# Shaping a nanobody against a DUF3107 protein

The target is a DUF3107 domain-containing protein from an Acidimicrobiia bacterium. The site spans helices, a strand and nearby loops, mixing hydrophobic and charged side chains.

Target sequence: MHVRIGVVQSQKEIEVELDPNSSVKSVKRSISSDLSSGKVLWLTDSKGREVGVLASSVAYVELDPSASGRSIGFGG

Starting nanobody: QVQLVESGGGLVQAGGSLRLSCAASGFTSDNVAVHWYRQAPGKEREWVAAILVFFDYTHYADSVKGRFTISRDNAKNTVYLQMNSLKPEDTAVYYCNVYGKAPGRPGQWYWGQGTQVTVSS

Predicted starting complex, target first:
Amino acid sequence: MHVRIGVVQSQKEIEVELDPNSSVKSVKRSISSDLSSGKVLWLTDSKGREVGVLASSVAYVELDPSASGRSIGFGG
Amino acid sequence: QVQLVESGGGLVQAGGSLRLSCAASGFTSDNVAVHWYRQAPGKEREWVAAILVFFDYTHYADSVKGRFTISRDNAKNTVYLQMNSLKPEDTAVYYCNVYGKAPGRPGQWYWGQGTQVTVSS
């Protein structure tokens, strides 16, 4: 699963490839929890590396399952 | 295909309240981020607040914390900016700016037309 994070006042996008077994539901829950804490959004990539982004710096978070060209989720 | 409809601007006395709306359609999911910006005449555009809808996360500029609240209507694809304790310094055109995916397009930003807010002393 690909995660793309946009940062406020920046054209830079942070891309993280998560463990292939990651589910949208579990990833959404984890990200929502970190954001609501108001501190750091933590992601662990498929190689076990940790990526941290200040919650206040996050402009958007896009979850993109690796299976197709369309974005995820049955939200809406 | 994407449509953003802003409303709720107007003239209000200092200390008063207004509620702005940003109604969005044409996105493939609620994995959208909705930002409010404002721009006063002769000034640079200023970020005000954001909601990451999918994650239910809200964030505010220091200048509006405690006075402005961003929220959404789960039954509709609408985001609100409740503006309380308004000051003449809040006078500006307010813009809705949305990041999201539409059918057949990558994630990108979309801008609303803006709605005028005027706060008289």

Every structure and effect on binding here is computed by a structure prediction model, not measured. Numbering runs sequentially along each chain, not by an antibody scheme. Each round makes substitutions in the binder's best design so far, the incumbent, and is compared with it.

## The strand around the target's Tyr60

In the binder's CDR2, Leu52 rests on the target's Tyr60 and Phe54 on its Lys28. What follows from Leu52→Ala with Phe54→Leu? The design ranks far worse, and the model cannot place it reliably. Both side chains shrink, probably leaving gaps.

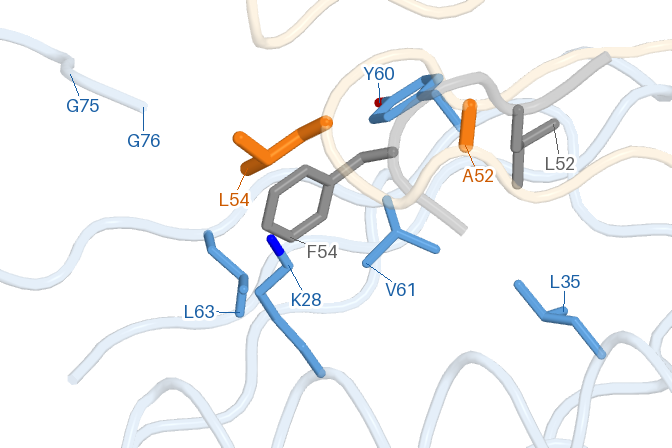
Leu52→Ala and Phe54→Leu near target Lys28 and Tyr60, with old side chains gray, new ones orange and target residues blue. Only one of the repeated predictions is pictured each time, with dashes for its possible hydrogen bonds; the text goes by what most predictions agree on, which may be fewer bonds.

How about Asn31→Phe with Tyr99→Val? Asn31 grazes target residues Val61 to Leu63, while Tyr99 packs against the target's Tyr60 and hydrogen-bonds to its Glu62. Predicted binding is much weaker. The pose shifts, Phe31 finds no steady partner, and Val99 keeps Tyr60 but cannot hydrogen-bond to Glu62, which may contribute.

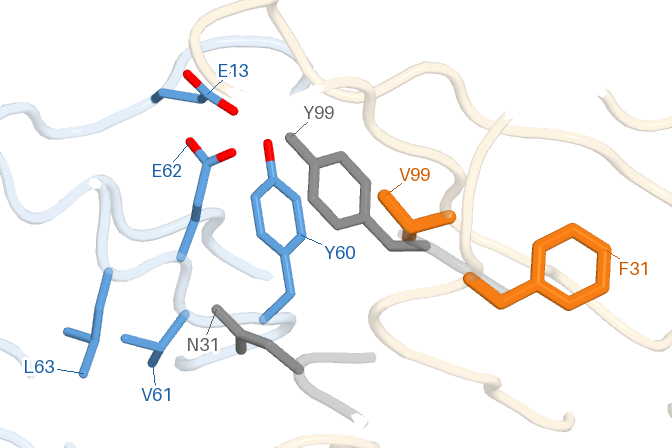
Asn31→Phe and Tyr99→Val beside target Tyr60, Val61 and Glu62.

Thr28 only brushes the target's Arg70, while Leu52 and Tyr99 share its Tyr60. What do Thr28→Ala, Leu52→Tyr and Tyr99→Phe bring? Predicted affinity decreases sharply, and no convincing pose emerges. A ring at 52 may crowd the strand, though no substitution is isolated.

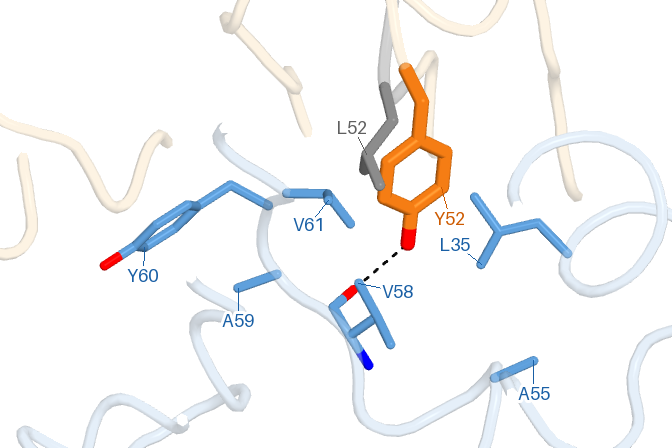
Leu52→Tyr beside target Ala59, Tyr60 and Val61.

Ala33 also touches the target's Tyr60. How does Ala33→Leu fare with Phe54→Asn, at the target's Lys28? It ranks far worse, with the pose uncertain. Leucine may be too bulky, and asparagine offers lysine little surface to lie on.

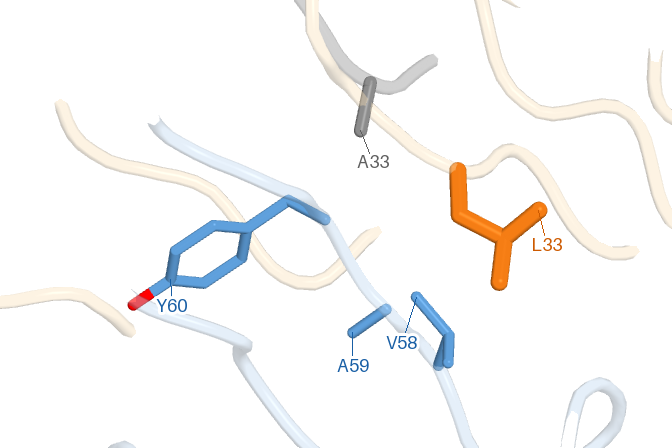
Ala33→Leu beside target Val58, Ala59 and Tyr60.

## The strand's backbone and the target's Glu62

What happens with Thr28→Asp, Ser29→Phe and Ala33→Ser? The old residues respectively skim the target's Arg70, skim its Ile72 and pack on its Tyr60. The modelled interaction gets stronger, making this the incumbent. Ser33 keeps Tyr60 and hydrogen-bonds to the target's Ala59 backbone, while Asp28 and Phe29 make no lasting contact. The pose shifts, bringing binder Tyr37 onto target Gln9 and binder Trp47 onto Val8 and Gln9. Serine's small hydroxyl is a plausible, unproven cause.

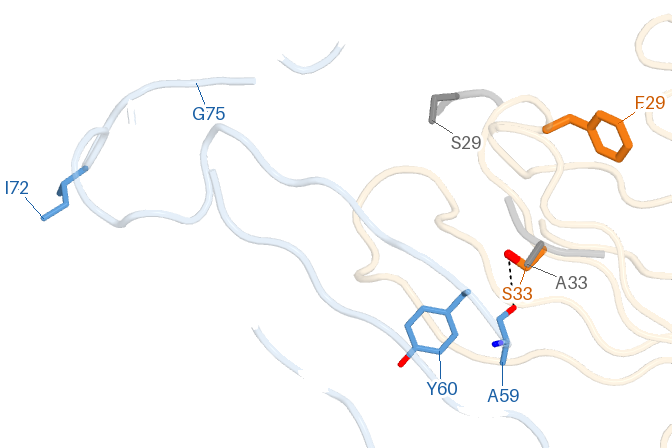
Ala33→Ser and Ser29→Phe with target Ala59, Tyr60 and Ile72.

His59 now hydrogen-bonds to the backbone at target Ser56 and Val58, and Tyr99 still meets target Tyr60 and Glu62. What comes of His59→Val with Tyr99→Met? They are predicted to weaken binding greatly, leaving no dependable pose. Neither new side chain can replace those hydrogen bonds, a likely cost.

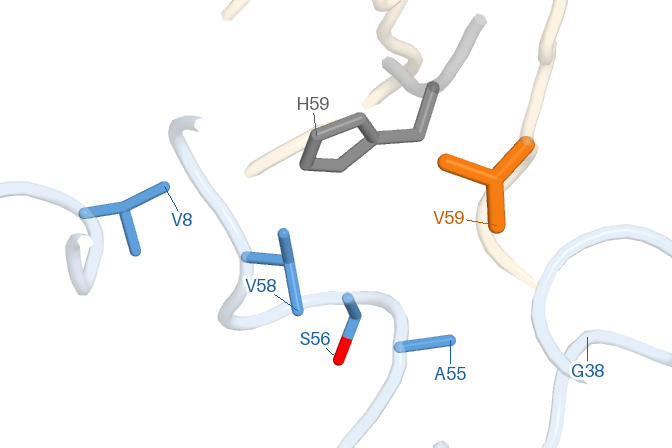
His59→Val near target Ala55, Ser56 and Val58.

Phe54 lies against the target's Lys28, and Gly107 in CDR3 hardly reaches its Glu62. What do Phe54→Tyr and Gly107→Ser do? The design ranks better and becomes the incumbent. Tyr54 stays on Lys28, and Ser107 hydrogen-bonds to Glu62, which loses its bond to binder Tyr99 and its salt bridge to binder Lys101. With contacts traded like this, the source of the gain is unclear.

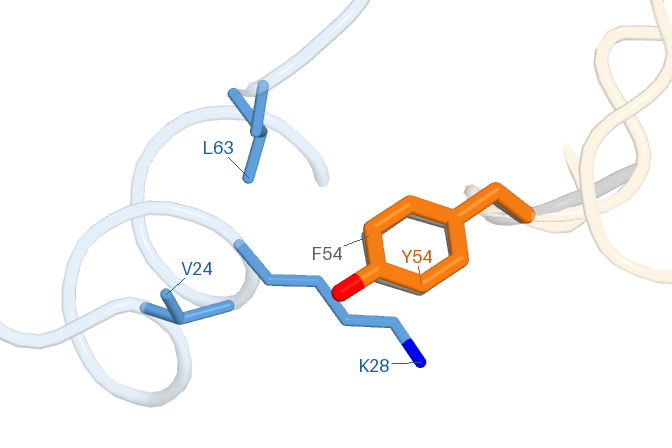
Phe54→Tyr among target Val24, Lys28 and Leu63.

## CDR2 and the helices

Tyr57 packs against the target's Leu35 and Ala55 and hydrogen-bonds to the Ala55 backbone. What if Tyr57→Phe joins Tyr54→Phe and Ser107→Gly, at target Lys28 and Glu62? Predicted binding is weaker. Both rings keep their packing and binder Tyr99 regains Glu62, but the hydrogen bonds from 57 and 107 vanish. Since the previous gain is also undone, Tyr57's hydroxyl cannot be singled out.

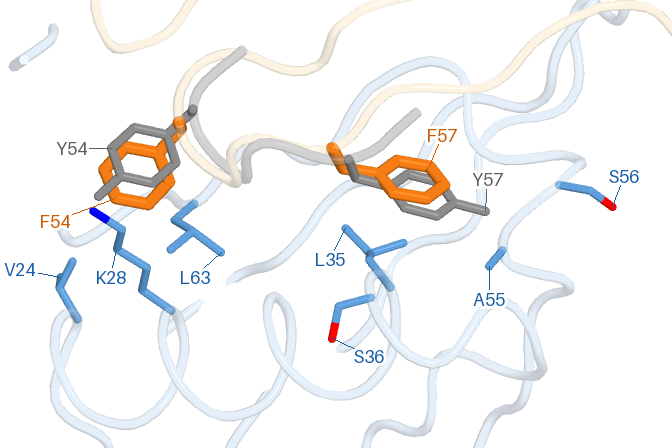
Tyr57→Phe and Tyr54→Phe with target Lys28, Leu35 and Ala55.

Phe55 nestles among the target's Lys28, Ile31, Ser32, Leu35 and Val61, next to Tyr57's patch. How do Phe55→Met and Tyr57→Met compare? The modelled interaction gets far weaker, and no pose is trustworthy. Flexible chains probably fill these surfaces less well than flat rings.

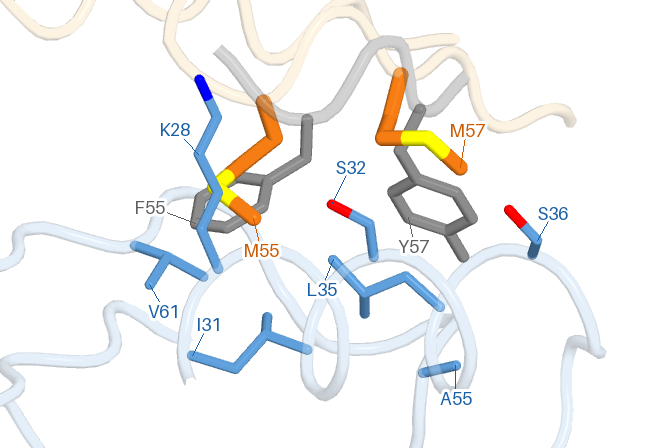
Phe55→Met and Tyr57→Met with target Ile31, Leu35, Ala55 and Val61.

What about Tyr54→Glu, facing the target's Lys28, with Tyr57→Ile, at its Leu35 and Ala55? Predicted affinity decreases. Glu54 forms a salt bridge with Lys28, but Ile57 trades Ala55 for target Ser36, and binder Phe55 loses Lys28. An exposed charge pair apparently cannot offset these losses.

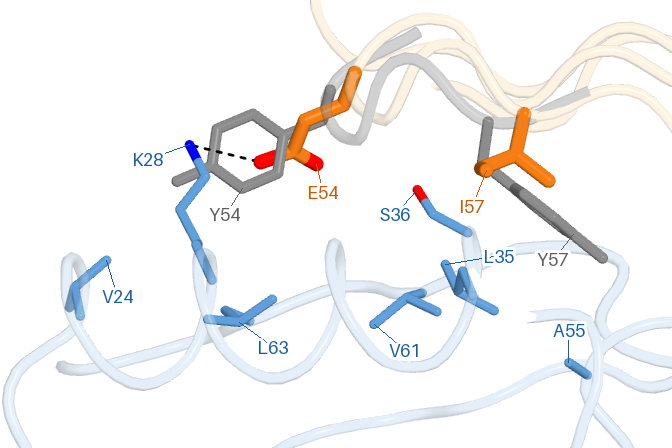
Tyr54→Glu and Tyr57→Ile with target Lys28, Leu35 and Ser36.

Leu52 now covers the target's Ala59 and Tyr60, and Tyr57 still spans its Leu35 and Ala55. Where do Leu52→Ile and Tyr57→Asn lead? The design ranks far worse. Ile52 slides to target Val58 and Ala59, while Asn57 hydrogen-bonds to the Leu35 backbone. Leaving Tyr60 and Ala55 probably costs more than that bond returns.

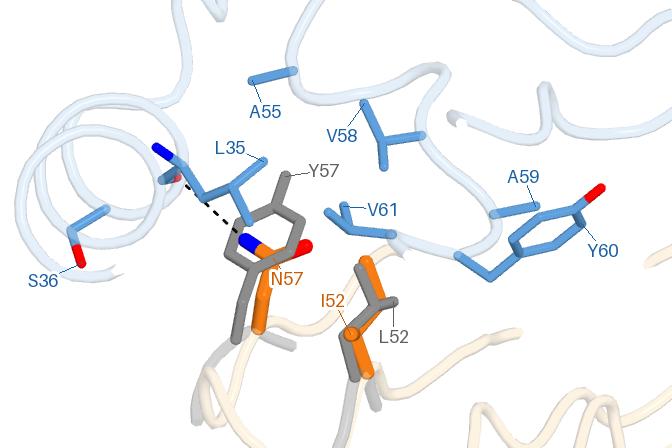
Leu52→Ile and Tyr57→Asn with target Leu35, Val58, Ala59 and Tyr60.

And Leu52→Asn, on that same strand, with Tyr54→Ile, at the target's Lys28? Predicted binding is far weaker, without a settled pose. Burying a polar amide and removing a ring could each be responsible.

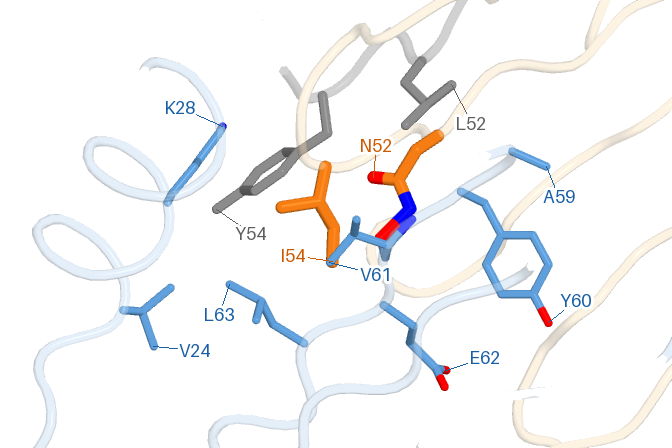
Leu52→Asn and Tyr54→Ile with target Lys28, Ala59 and Tyr60.

What results from Tyr57→Trp, at the target's Leu35 and Ala55, with Tyr99→Asp, at its Tyr60? Predicted affinity decreases steeply, and the placement is unreliable. Tryptophan may not fit, and aspartate brings negative charge near the target's Glu62.

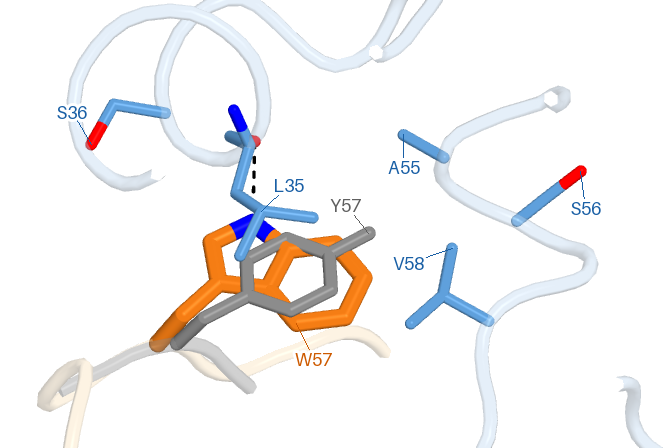
Tyr57→Trp near target Leu35, Ala55 and Ser56.

Does the picture change when Tyr57→Trp comes with Ser33→Arg, replacing the serine against the target's Tyr60? This too ranks far worse and has no clear pose. Tryptophan is the shared suspect, but arginine may well overfill position 33.

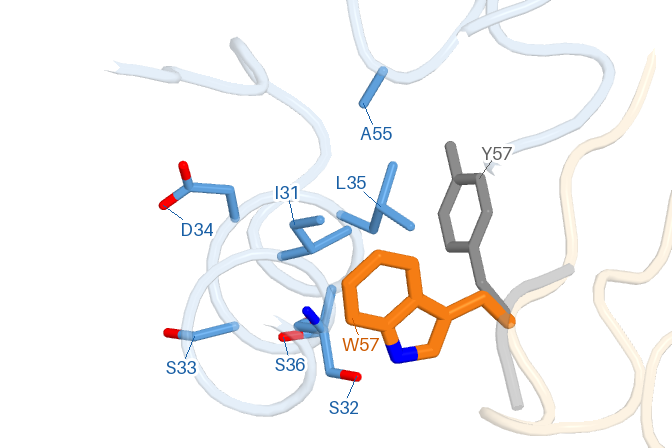
Tyr57→Trp, overlaid on the incumbent's pose, near target Leu35, Ser36 and Ala55.

## From the target's Ser56 to its Val61

His59 bonds to the backbone at target Ser56 and Val58, and Trp109 covers target Ala59 and Tyr60. What is the effect of His59→Leu with Trp109→Tyr? The modelled interaction gets much weaker. Leu59 touches Ser56 without hydrogen bonds, and Tyr109 reaches only Tyr60. Both losses likely matter.

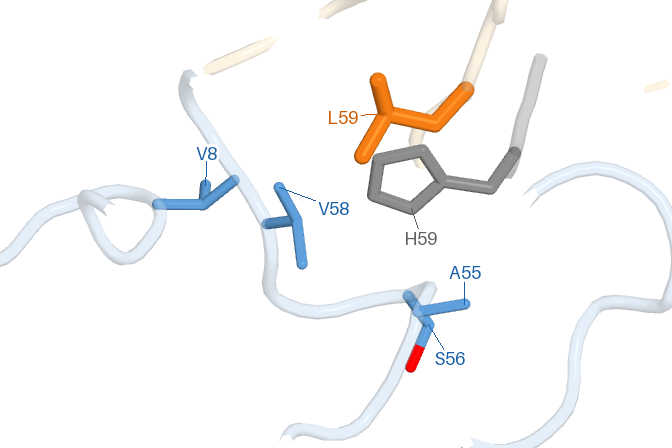
His59→Leu near target Val8, Ser56 and Val58.

Asn31 has no steady partner, and Phe55 sits between the target's helix and its Val61. How do Asn31→Lys and Phe55→Tyr fare? They are predicted to strengthen binding, giving a new incumbent. Tyr55 keeps the ring's packing and adds a hydrogen bond to the Val61 backbone, although binder Tyr37 leaves target Gln9. Lys31 holds no steady contact, so the hydroxyl is the likelier contributor.

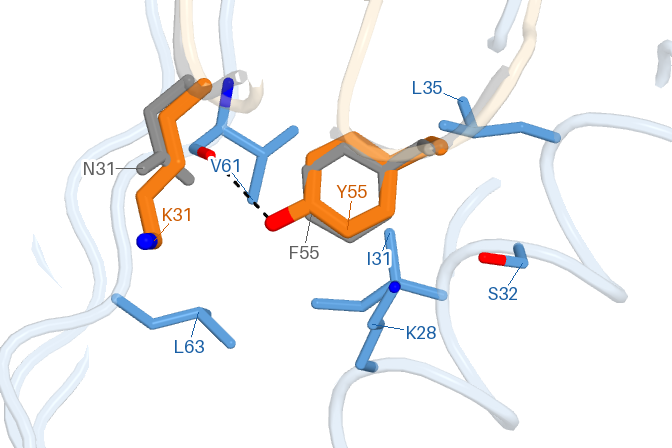
Phe55→Tyr and Asn31→Lys with target Ile31, Leu35 and Val61.

What of Leu52→Phe, Tyr54→Trp and Tyr99→Ile? Leu52 and Tyr99 both meet the target's Tyr60, and Tyr54 meets its Lys28. The design ranks far worse, and the model finds no firm pose. Larger groups may crowd CDR2, while position 99 loses its ring.

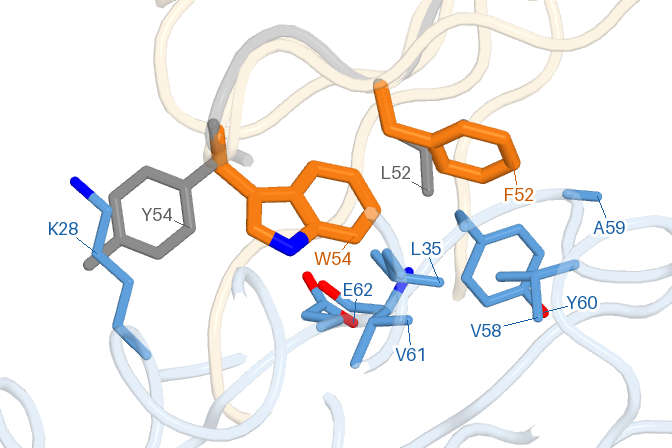
Leu52→Phe and Tyr54→Trp, overlaid on the incumbent's pose, with target Lys28, Ala59 and Tyr60.

Tyr55 joins the target's helix to its Val61, Tyr99 touches its Tyr60, and Ser107 bonds to its Glu62. What follows Tyr55→Gly, Tyr99→Ala and Ser107→Ala? Predicted binding is much weaker, with no credible pose. Stripping two rings and a hydroxyl probably removes too much interface.

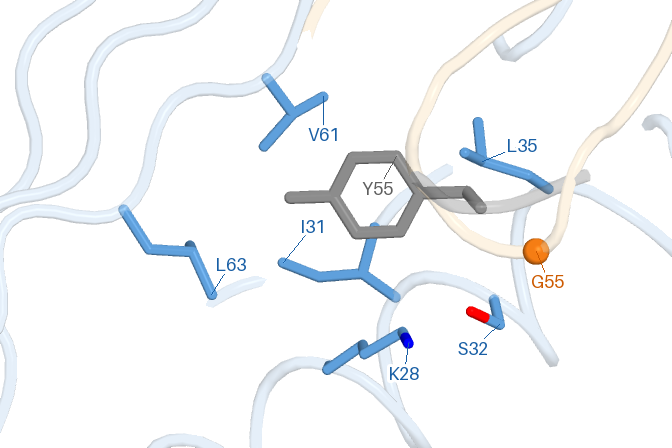
Tyr55→Gly, overlaid on the incumbent's pose, with target Ile31, Leu35 and Val61.

Tyr55 and Tyr57 hydrogen-bond to the target's backbone at Val61 and Ala55 respectively. How does Tyr55→Phe with Tyr57→His turn out? Predicted affinity decreases greatly, and the pose is in doubt. Earlier incumbents carry Phe55, so suspicion falls on the shorter His57, or on changing both anchors together.

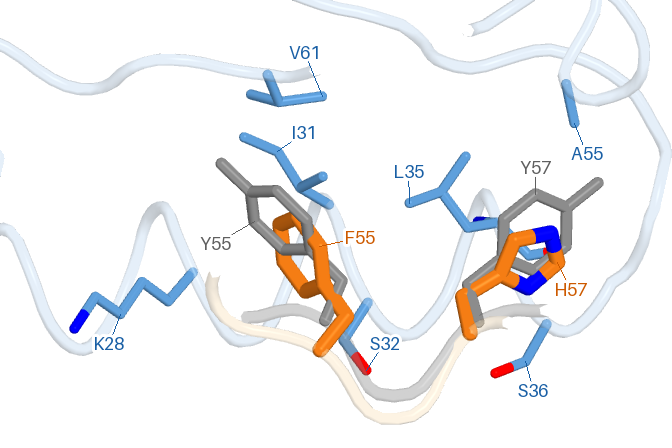
Tyr55→Phe and Tyr57→His with target Leu35, Ala55 and Val61.

## The whole interface

The best design carries Thr28→Asp, Ser29→Phe, Asn31→Lys, Ala33→Ser, Phe54→Tyr, Phe55→Tyr and Gly107→Ser. It ranks far better than the start, and its modelled interface is confident.

Final nanobody: QVQLVESGGGLVQAGGSLRLSCAASGFDFDKVSVHWYRQAPGKEREWVAAILVYYDYTHYADSVKGRFTISRDNAKNTVYLQMNSLKPEDTAVYYCNVYGKAPGRPSQWYWGQGTQVTVSS

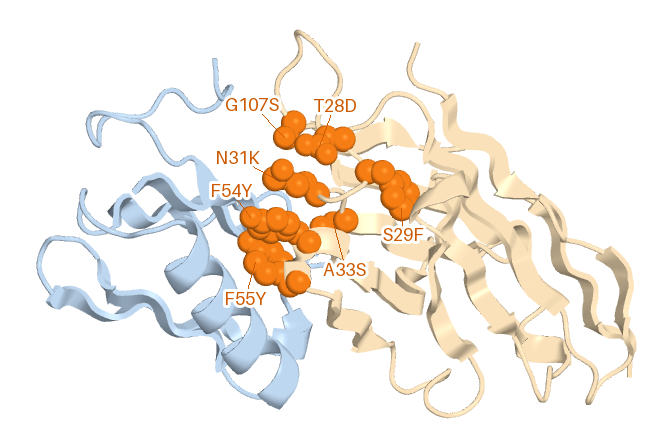
The final complex, with the target pale blue, the binder pale orange and side chains that differ from the start as orange spheres.

The predictions favor tyrosines at binder positions 54, 55 and 57. The first lies on the target's Lys28, while the others pack around its Leu35 and hydrogen-bond to its backbone at Val61 and Ala55. Around the target's Ala59 and Tyr60, they favor a small Ser33, a snug Leu52 and the aromatic Tyr99 and Trp109. Polar groups complete the fit: binder Ser33 and His35 bond to the target's Ala59 backbone, His59 to its backbone at Ser56 and Val58, and Ser107 to its Glu62. Framework Trp47 covers the target's Val8 and Gln9.

Because substitutions always come in groups, each preference is an inference. Still, the predictions argue against bulk at 33, reshaping Leu52, non-aromatic residues at 54 or 55, aliphatic ones at 59, and replacing Tyr57 or Tyr99. They favor keeping the packing intact and adding hydroxyls where the target offers a hydrogen-bond partner.